Client: What is the starting design, and how does it sit on its target?

Consultant: It is an antibody Fv against the cell division protein SepF from Synechococcales.

Target sequence: MNQFTQERSQELLVIRPQTVTEGMSAVLAVRSQKTVVLDLSGMDRAQAQRTADFVSGGVRAVDGEEHRLGEHVFLMTPAGVQVTLN

Starting design: VH: QVQLVQSGAEVKKPGSSVKVSCKASGGISSNLVIGWVRQAPGQGLEWVGSVLIIYDIINYARKFQGRVTITADKSSNIAYMELTSLRFEDTAVYYCARERSDDDSRYYYLFFNGLDVWGQGTTVTVSS VL: QSALTQPPSASGSPGQSVTISCTGTYNNIGYTDYVSWYQQHAGKVPKLMIFEVNKRPSGVPDRFSGSKSGNTASLTVSGLQAEDEADYYCSSYDRSLDSNVFGGGTKLTVL

This is the structural model for those sequences.
């Protein structure tokens, strides 16, 4: 897993959803200018992939960015937030 | 109860490096954030940086960027702080401390909540 | 230079109240409720006394209280006791620095 340095860290939120609907709250959080760690490790593989696809599309729709932290873990950032891979 | 235990005191020459460890033990949650704070002799507290161990998400104070590296080993719950190109003014006690968090939330915020558990401190002396 | 300004010293007699100020800017104390106070006895590690402006961790007596107004946070110690003699540091998130910042500290003397 690569190390990441992220600015504006006061607004970092972790979401560990059990359903696709819970995962979609990440899109709303990014729209509200929060950086989100989306950890799908607790979901079965099909639901995890579906959730990742929906959230990825939603984040892009609000001009956010997606960075992979691990196999089932993503960092979702609002527009204009810088992330440095270490 | 979480406890933080740091590595022992170090005496270093200018231009060298030091790596301080901080081991967390006890009732550790998956949202463990370790912050690093230093205190020069007779001076106040100064924030260095922090790490969210489970995801390797790291924040650095801008003053230290380029000279400090914070790392963690999540399998052992050990955080490390390495400071390079040491100067006499880097002489200080270096503390690790845990950020407060709401452990059972699947939905929580992680940084700058207050440092509620402190390590014993590691004295680093930079001397010729 | 500390980002947050505290008086260098404060004093009071046993049983009195003392208030320690911590003045910042609209980028820190005026911006966030992530404001904390730490107590440090000589030769000891710091201890969290107040977080989120006015909340006390378990085990901190209720004679320690916090507040803020505008860009200034305050720690009030009532019913002053000898063991309250220590250095006190405020801290806040600062959005312009994207970091924690500390005040320079206040040495509280119990007369």
């Amino acid at each position: 897993m690569n190390q990441f340095t992220q600015e504006r860290s006061q607004e970092l939120l972790v979401i560990r959803p059990q359903t696709v609907t819970e995962g979609m709250s990440a899109v709303l959080a990014v729209r509200s200018q929060k950086t989100v760690v989306l950890d799908l490790s607790g979901m079965d593989r099909a639901q995890a992939q579906r959730t990742a696809d929906f959230v990825s599309g939603g984040v892009r729709a609000v001009d956010g960015e997606e960075h992979r932290l691990g196999e089932h873990v993503f960092l979702m950032t609002p527009a204009g937030v810088q992330v440095t891979l270490n | 109860q979480v406890q933080l235990v740091q590595s022992g005191a170090e005496v270093k020459k200018p231009g060298s490096s030091v790596k301080v460890s901080c081991k967390a033990s006890g009732g550790i949650s998956s949202n463990l954030v370790i912050g690093w704070v230093r205190q020069a002799p007779g001076q106040g507290l100064e924030w260095v940086g922090s790490v969210l161990i489970i995801y390797d998400i790291i924040n650095y104070a801008r003053k230290f960027q380029g000279r400090v590296t914070i790392t963690a080993d999540k399998s052992s719950n050990i955080a490390y702080m390495e400071l390079t190109s040491l100067r006499f003014e880097d002489t200080a006690v270096y503390y690790c401390a845990r950020e407060r968090s709401d452990d059972d939330s699947r939905y929580y915020y992680l940084f700058f909540n207050g440092l509620d558990v402190w390590g014993q401190g590691t004295t680093v002396t930079v001397s010729s | 230079q500390s980002a947050l300004t505290q008086p260098p010293s404060a004093s009071g007699s046993p049983g009195q109240s003392v208030t320690i100020s911590c003045t910042g800017t609209y980028n820190n104390i005026g911006y966030t409720d992530y404001v904390s106070w730490y107590q440090q006895h000589a030769g000891k590690v710091p201890k969290l006394m107040i977080f989120e402006v006015n909340k006390r961790p378990s085990g901190v007596p209720d004679r320690f209280s916090g507040s803020k107004s505008g860009n200034t946070a305050s720690l009030t110690v009532s019913g002053l006791q000898a063991e309250d003699e220590a250095d006190y540091y405020c801290s806040s998130y600062d959005r312009s620095l994207d970091s924690n910042v500390f005040g320079g500290g206040t040495k509280l003397t119990v007369l």

Nothing here has been made or tested; both structures and binding effects are predictions. H: and L: mark the binder's heavy and light chains, each numbered sequentially, and residues without a prefix are the target's.

In CDR-H2, H:D56 and H:I58 pair backbone to backbone with F4, while H:Y55 lies against V14, V37 and V73 and hydrogen bonds to R16 and D39. CDR-H3 runs along L12 through R16, with H:R106 forming a salt bridge to E22 in a helix. CDR-L3 meets the loop at S9 and Q10.

Client: What does H:R106L/H:F111L/L:Y31D do?

Consultant: It is predicted to be harmful. Leucine at H:106 still touches E22, but loses the salt bridge, the backbone bond to R16 and the contact with Q18. H:111, also in CDR-H3, moves from L12 to E11, and L:31 in CDR-L1 gives up a faint contact with Q10. Losing arginine's charge is a plausible cause, though the mutations are not separated.

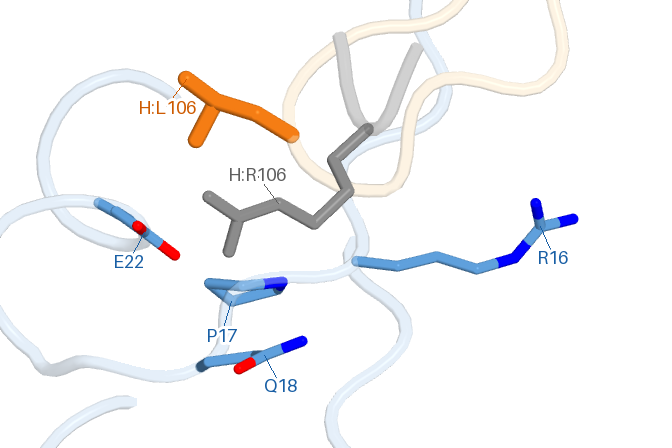
H:R106L near R16, Q18 and E22, with the old side chain gray, the new one orange and target residues blue. Each close-up shows one of several predicted models, with close polar atoms joined by dashes; the text follows the consensus of the predictions, so the two can differ.

Client: And H:D56L/H:I58F/H:F111I?

Consultant: This variant is predicted to be harmless, with no real gain, so it is not kept. Both CDR-H2 positions retain their Q3 contacts and backbone bonds to F4, and H:F58 adds a backbone bond to Q6. H:111 again trades L12 for E11. Pairing through the backbone may explain why such different side chains fit in CDR-H2.

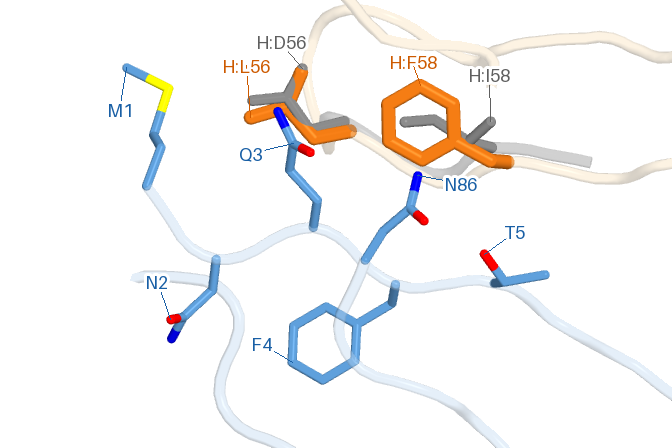
H:I58F and H:D56L beside Q3, F4 and T5.

Client: What about H:I58V alone?

Consultant: The prediction is harmless but no better, and the starting design remains the current lead. Valine keeps the contacts with Q3 and F4, touches T5 and bonds to the backbone of Q6. Those additions bring no evident advantage here.

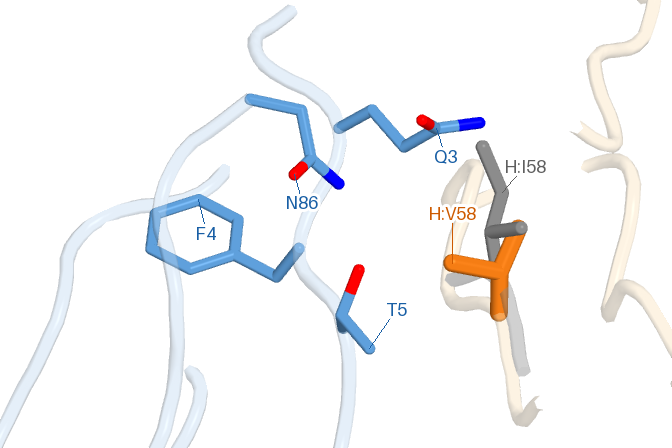
H:I58V with Q3, F4 and T5.

Client: How does H:D56R/H:Y108R/L:D98V fare?

Consultant: The combination is predicted to be harmful. H:R56 loses its hold on Q3 and F4, and L:V98 in CDR-L3 cannot make aspartate's hydrogen bond to S9. In CDR-H3, H:R108 keeps the backbone bond to V14, but puts a positive charge near R16, where tyrosine offered a hydrogen bond. Repulsion may add to the other losses.

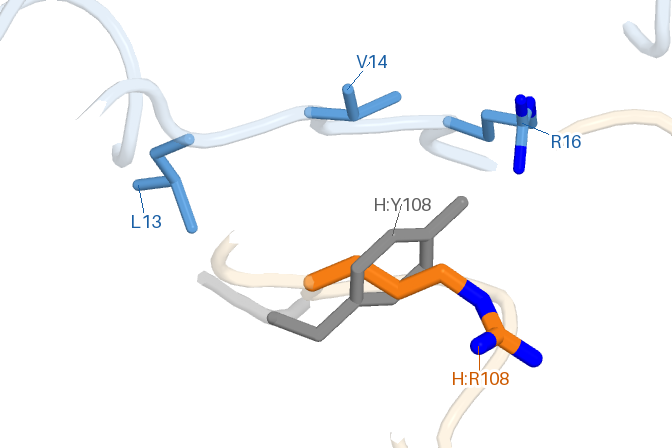
H:Y108R near L13, V14 and R16.

Client: And H:Y108D/H:F112H?

Consultant: This pair is predicted to be helpful and becomes the current lead. H:D108 keeps the backbone bond to V14 while shedding tyrosine's other contacts with V14 and R16. H:112 in CDR-H3 only grazes the target's loop, before and after. Aspartate might suit the positive surroundings of R16, but no salt bridge appears, and the contacts do not explain the gain.

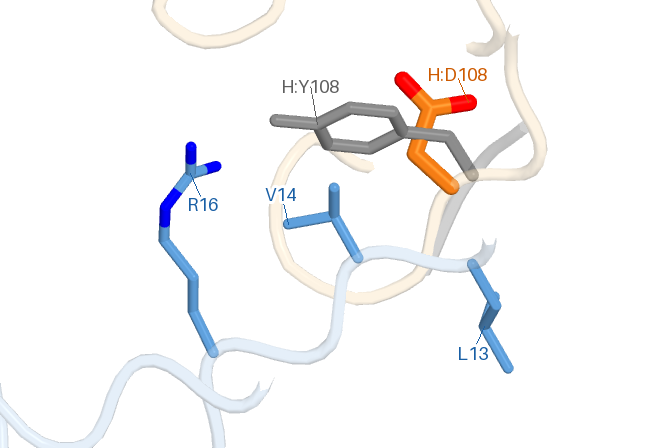
H:Y108D near L13, V14 and R16.

Client: What happens with H:Y55A?

Consultant: It is predicted to be very harmful. In the current lead, tyrosine covers V14, V37, L69 and V73 and hydrogen bonds to R16 and D39. Alanine retains only L69, and the binder shifts position. The new contacts its neighbors make apparently cannot replace the ring and hydroxyl.

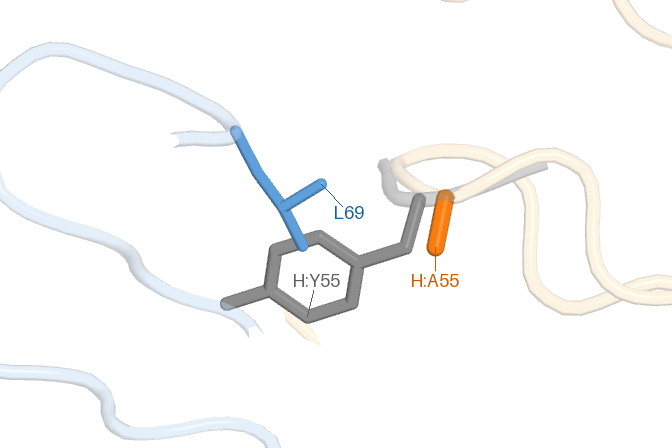
H:Y55A beside L69, with the old binder laid onto the new pose.

Client: What of H:D108Y/L:Y93I/L:D98S?

Consultant: Together they are predicted to be strongly harmful. Tyrosine at H:108 regains its contacts with V14 and R16, but L:93 in CDR-L3 loses Q10 and H:F111 leaves L12. L:98 exchanges a faint R8 contact for a hydrogen bond to Q10. No mutation can be singled out, but regained contacts clearly do not guarantee a better prediction.

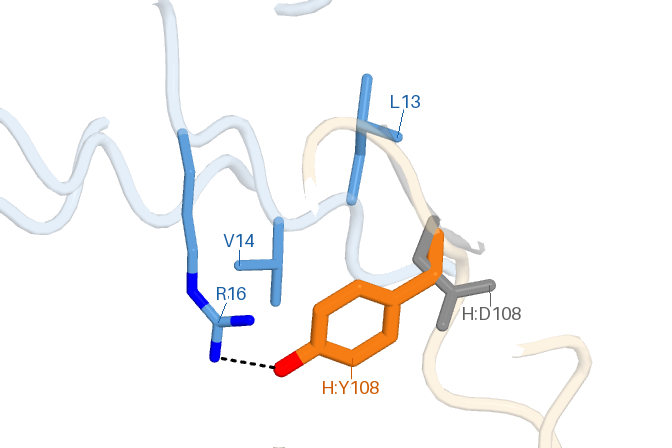
H:D108Y alongside L13, V14 and R16.

Client: And H:Y55F?

Consultant: That is predicted to be very harmful, and the binder can no longer be placed reliably. Phenylalanine keeps the ring and removes only the hydroxyl. This suggests that the hydrogen bonds to R16 and D39 are central, and that covering the hydrophobic patch is not enough.

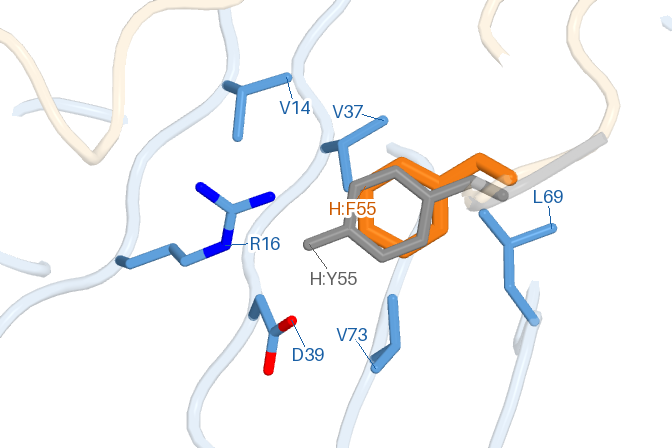
H:Y55F laid onto the earlier design's pose, among V14, R16, V37, D39, L69 and V73.

Client: How about H:Y107E/H:H112Y?

Consultant: The predicted effect is severely harmful. Glutamate at H:107 in CDR-H3 still touches L13 and I15, but a charged group is probably a poor substitute for a ring against those hydrophobic residues. H:112 also loses its light contact with Q10 and E11, and H:S105 loses its hydrogen bond to R16, so the cause may be shared.

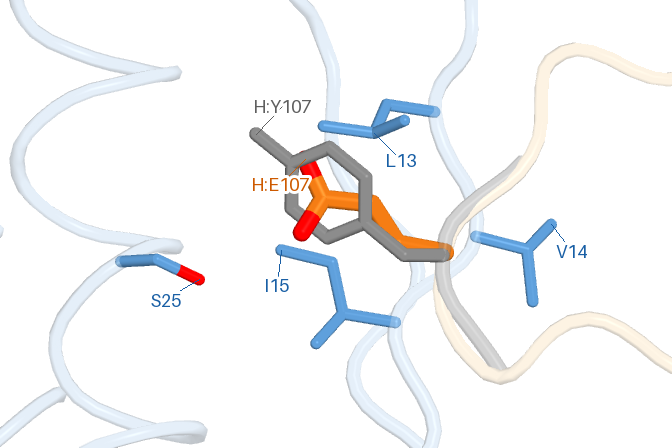
H:Y107E near L13, V14, I15 and S25.

Client: What comes of H:R106D/H:H112E/L:D98I?

Consultant: This set is predicted to be very harmful, leaving no dependable binding arrangement. H:112 and L:98 had only marginal contacts, whereas H:R106 engaged R16, Q18 and E22. Replacing the partner of E22 with another negative charge is the likeliest problem, though that is an inference.

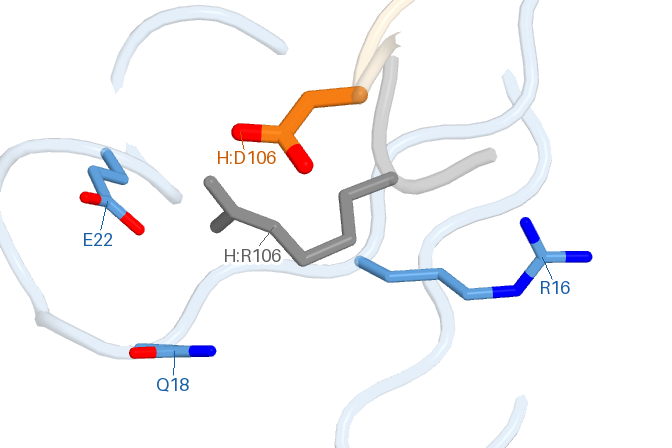
H:R106D with R16, Q18 and E22.

Client: What does H:I58V do in the current lead?

Consultant: Here it is predicted to be helpful, and it is carried forward. In this background, isoleucine has no stable contact with the target. Valine rests against Q3 and T5 and pairs with the backbone of F4 and Q6, while framework residue H:I70 gains a hydrogen bond to Q3. Valine favors strands, and it may matter more now because there is pairing to restore, whereas the starting design already held F4.

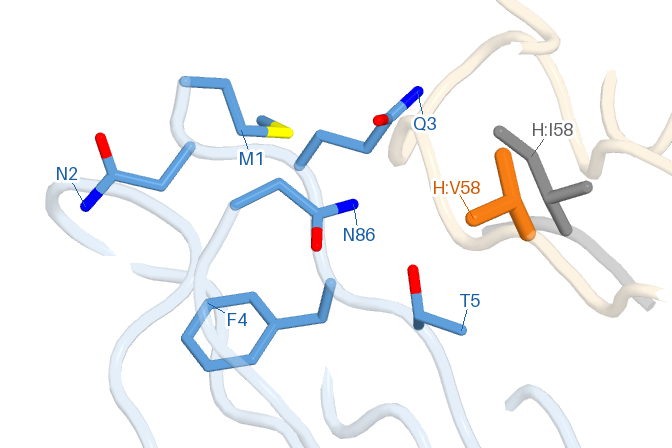
H:I58V beside the target stretch from M1 to T5.

Client: And H:R106K/H:Y107H/H:L110D?

Consultant: These CDR-H3 mutations are predicted to be highly harmful. Lysine keeps the positive charge, yet holds none of arginine's contacts. H:H107 bonds to the backbone of V14 instead of covering L13 and I15. H:D110 loses leucine's backbone bond to L12 and its contact with V14, a surface unlikely to welcome a charge. The loop's fit seems broadly disturbed.

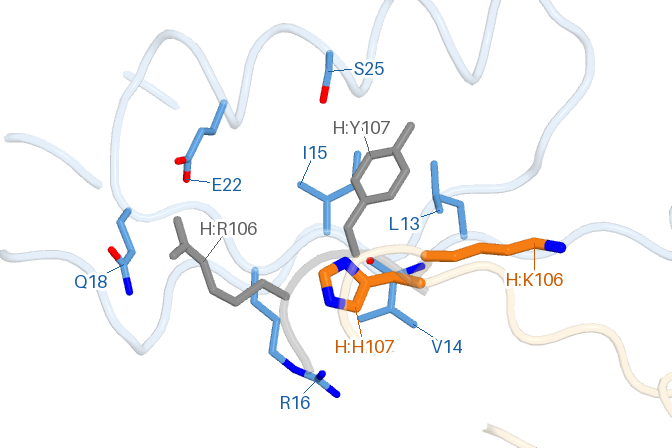
H:Y107H and H:R106K near L13 through R16, Q18 and E22.

Client: What about H:Y55S/H:F111P?

Consultant: The pair is predicted to be very harmful, and where the binder sits becomes uncertain. Serine has a hydroxyl, but is probably too short to reach R16 and D39 or cover the hydrophobic patch. Proline removes the ring that met L12 and may also distort CDR-H3.

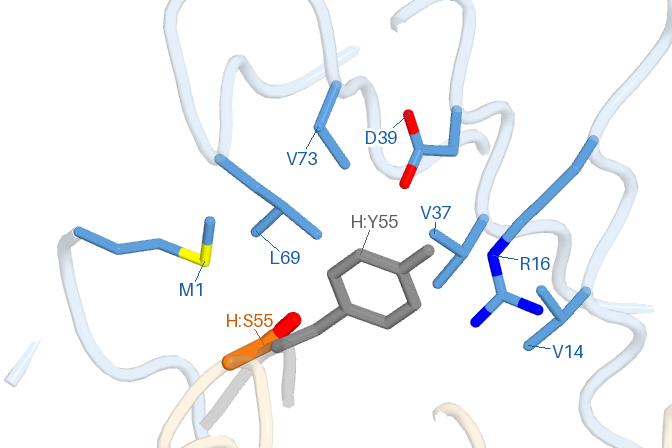
H:Y55S laid onto the earlier design's pose, near V14, R16, V37, D39 and V73.

Client: How does H:R106M fare alone?

Consultant: It is predicted to be strongly harmful, with no trustworthy placement on the target. Methionine is long and flexible, but cannot reproduce the salt bridge to E22 or the hydrogen bond to Q18. As a lone mutation, it points directly to arginine's charged tip.

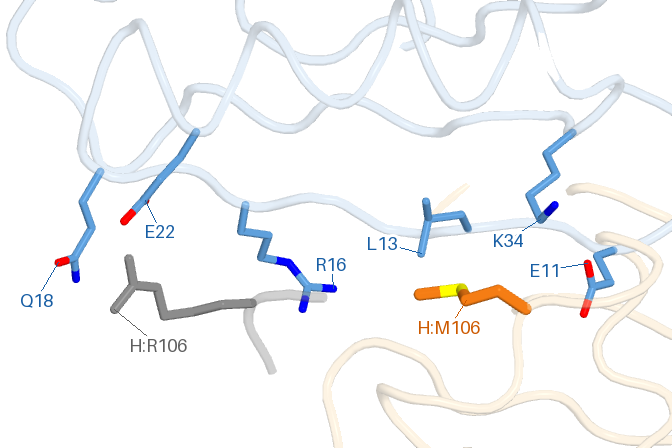
H:R106M laid onto the earlier design's pose, near R16, Q18 and E22.

Client: And H:R106I?

Consultant: This too is predicted to be very harmful, and the binder's position is again unresolved. Isoleucine is shorter, branched and nonpolar, with nothing to offer Q18 or E22. Hydrophobic bulk appears to be no substitute for arginine.

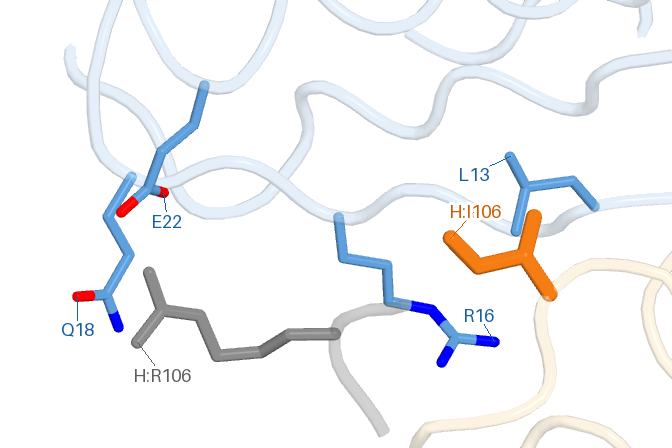
H:R106I laid onto the earlier design's pose, beside R16, Q18 and E22.

Client: What does H:D56N/H:D108S/L:Y34D do?

Consultant: This variant is predicted to be helpful and becomes the current lead. H:N56 keeps the bonds to Q3 and F4, reaches M1 and N2, and hydrogen bonds to the backbone of N2, plausibly because an amide can donate where aspartate cannot. H:S108 preserves the backbone bond to V14, so a negative charge seems unnecessary there. H:S30 and H:Y60 gain bonds to R16 and S9. In CDR-L1, however, L:D34 replaces tyrosine's hydrogen bond to E11 with a nearby like charge. The gain belongs to the set and may hide a cost there.

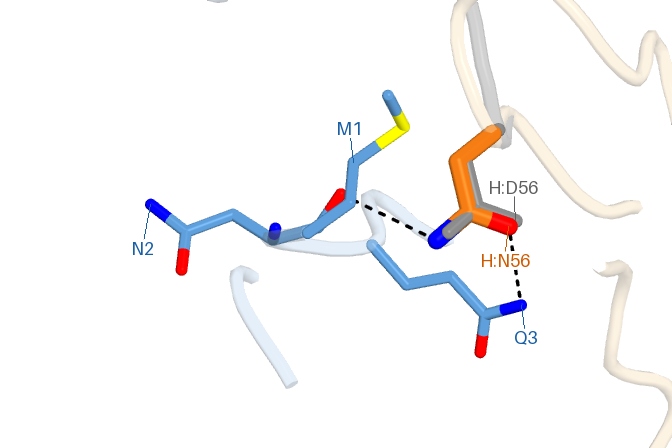
H:D56N with M1, N2 and Q3.

Client: And H:I57P/L:Y93P?

Consultant: The prediction is severely harmful, with no reliable fit to the target. H:I57 lay against Q6 and L12, and L:Y93 hydrogen bonded to the backbone of S9. Proline can mimic neither side chain, and at H:57 its rigidity may disrupt the neighboring strand pairing.

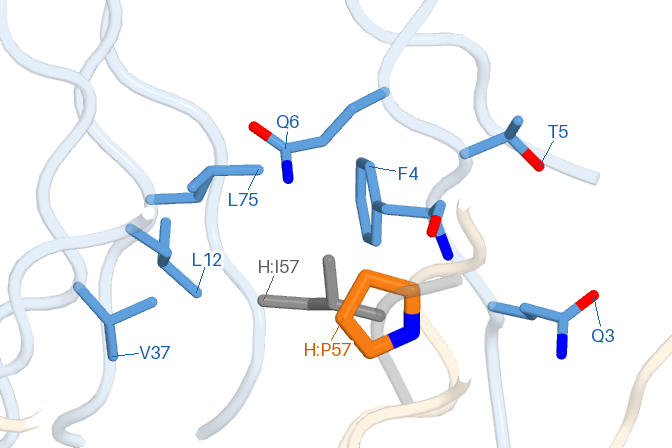
H:I57P laid onto the earlier design's pose, near Q3 through Q6 and L12.

Client: Which design comes out best overall?

Consultant: The one carrying H:D56N/H:I58V/H:Y108S/H:F112H/L:Y34D. It is predicted to bind far better than the start, and its modelled interface is confident.

Final design: VH: QVQLVQSGAEVKKPGSSVKVSCKASGGISSNLVIGWVRQAPGQGLEWVGSVLIIYNIVNYARKFQGRVTITADKSSNIAYMELTSLRFEDTAVYYCARERSDDDSRYSYLFHNGLDVWGQGTTVTVSS VL: QSALTQPPSASGSPGQSVTISCTGTYNNIGYTDDVSWYQQHAGKVPKLMIFEVNKRPSGVPDRFSGSKSGNTASLTVSGLQAEDEADYYCSSYDRSLDSNVFGGGTKLTVL

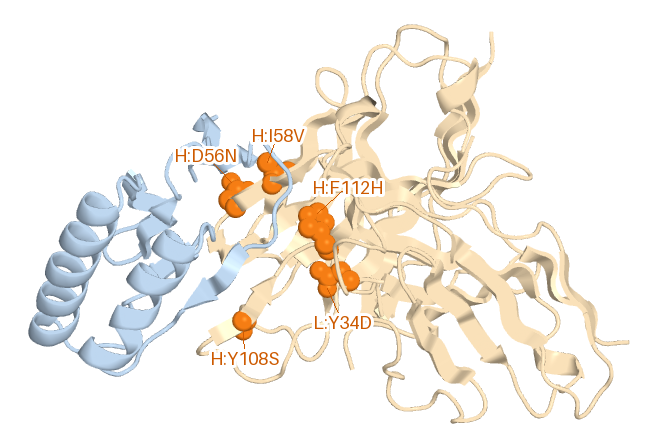
The whole final complex, with the target pale blue, the binder pale orange and side chains that differ from the start as orange spheres.

Client: So what does this target want from a binder?

Consultant: The predictions most clearly favor tyrosine at H:55, with its ring over the V37, L69 and V73 patch and its hydroxyl at R16 and D39, and arginine at H:106, reaching Q18 and E22. They also favor backbone pairing along two target strands: asparagine at H:56 and valine at H:58 along F4 to Q6, and CDR-H3 along L12 to R16, where a small polar residue suffices at H:108.

On weaker evidence, from combined mutations, they favor hydrophobic or aromatic side chains at H:57, H:107, H:110 and H:111 against L12 through I15, and tyrosine at L:93 by S9. Avoid replacing H:Y55 or H:R106, even with similar residues, and be wary of positive charge beside R16, acidic groups against the hydrophobic strand residues, and proline at these contact positions.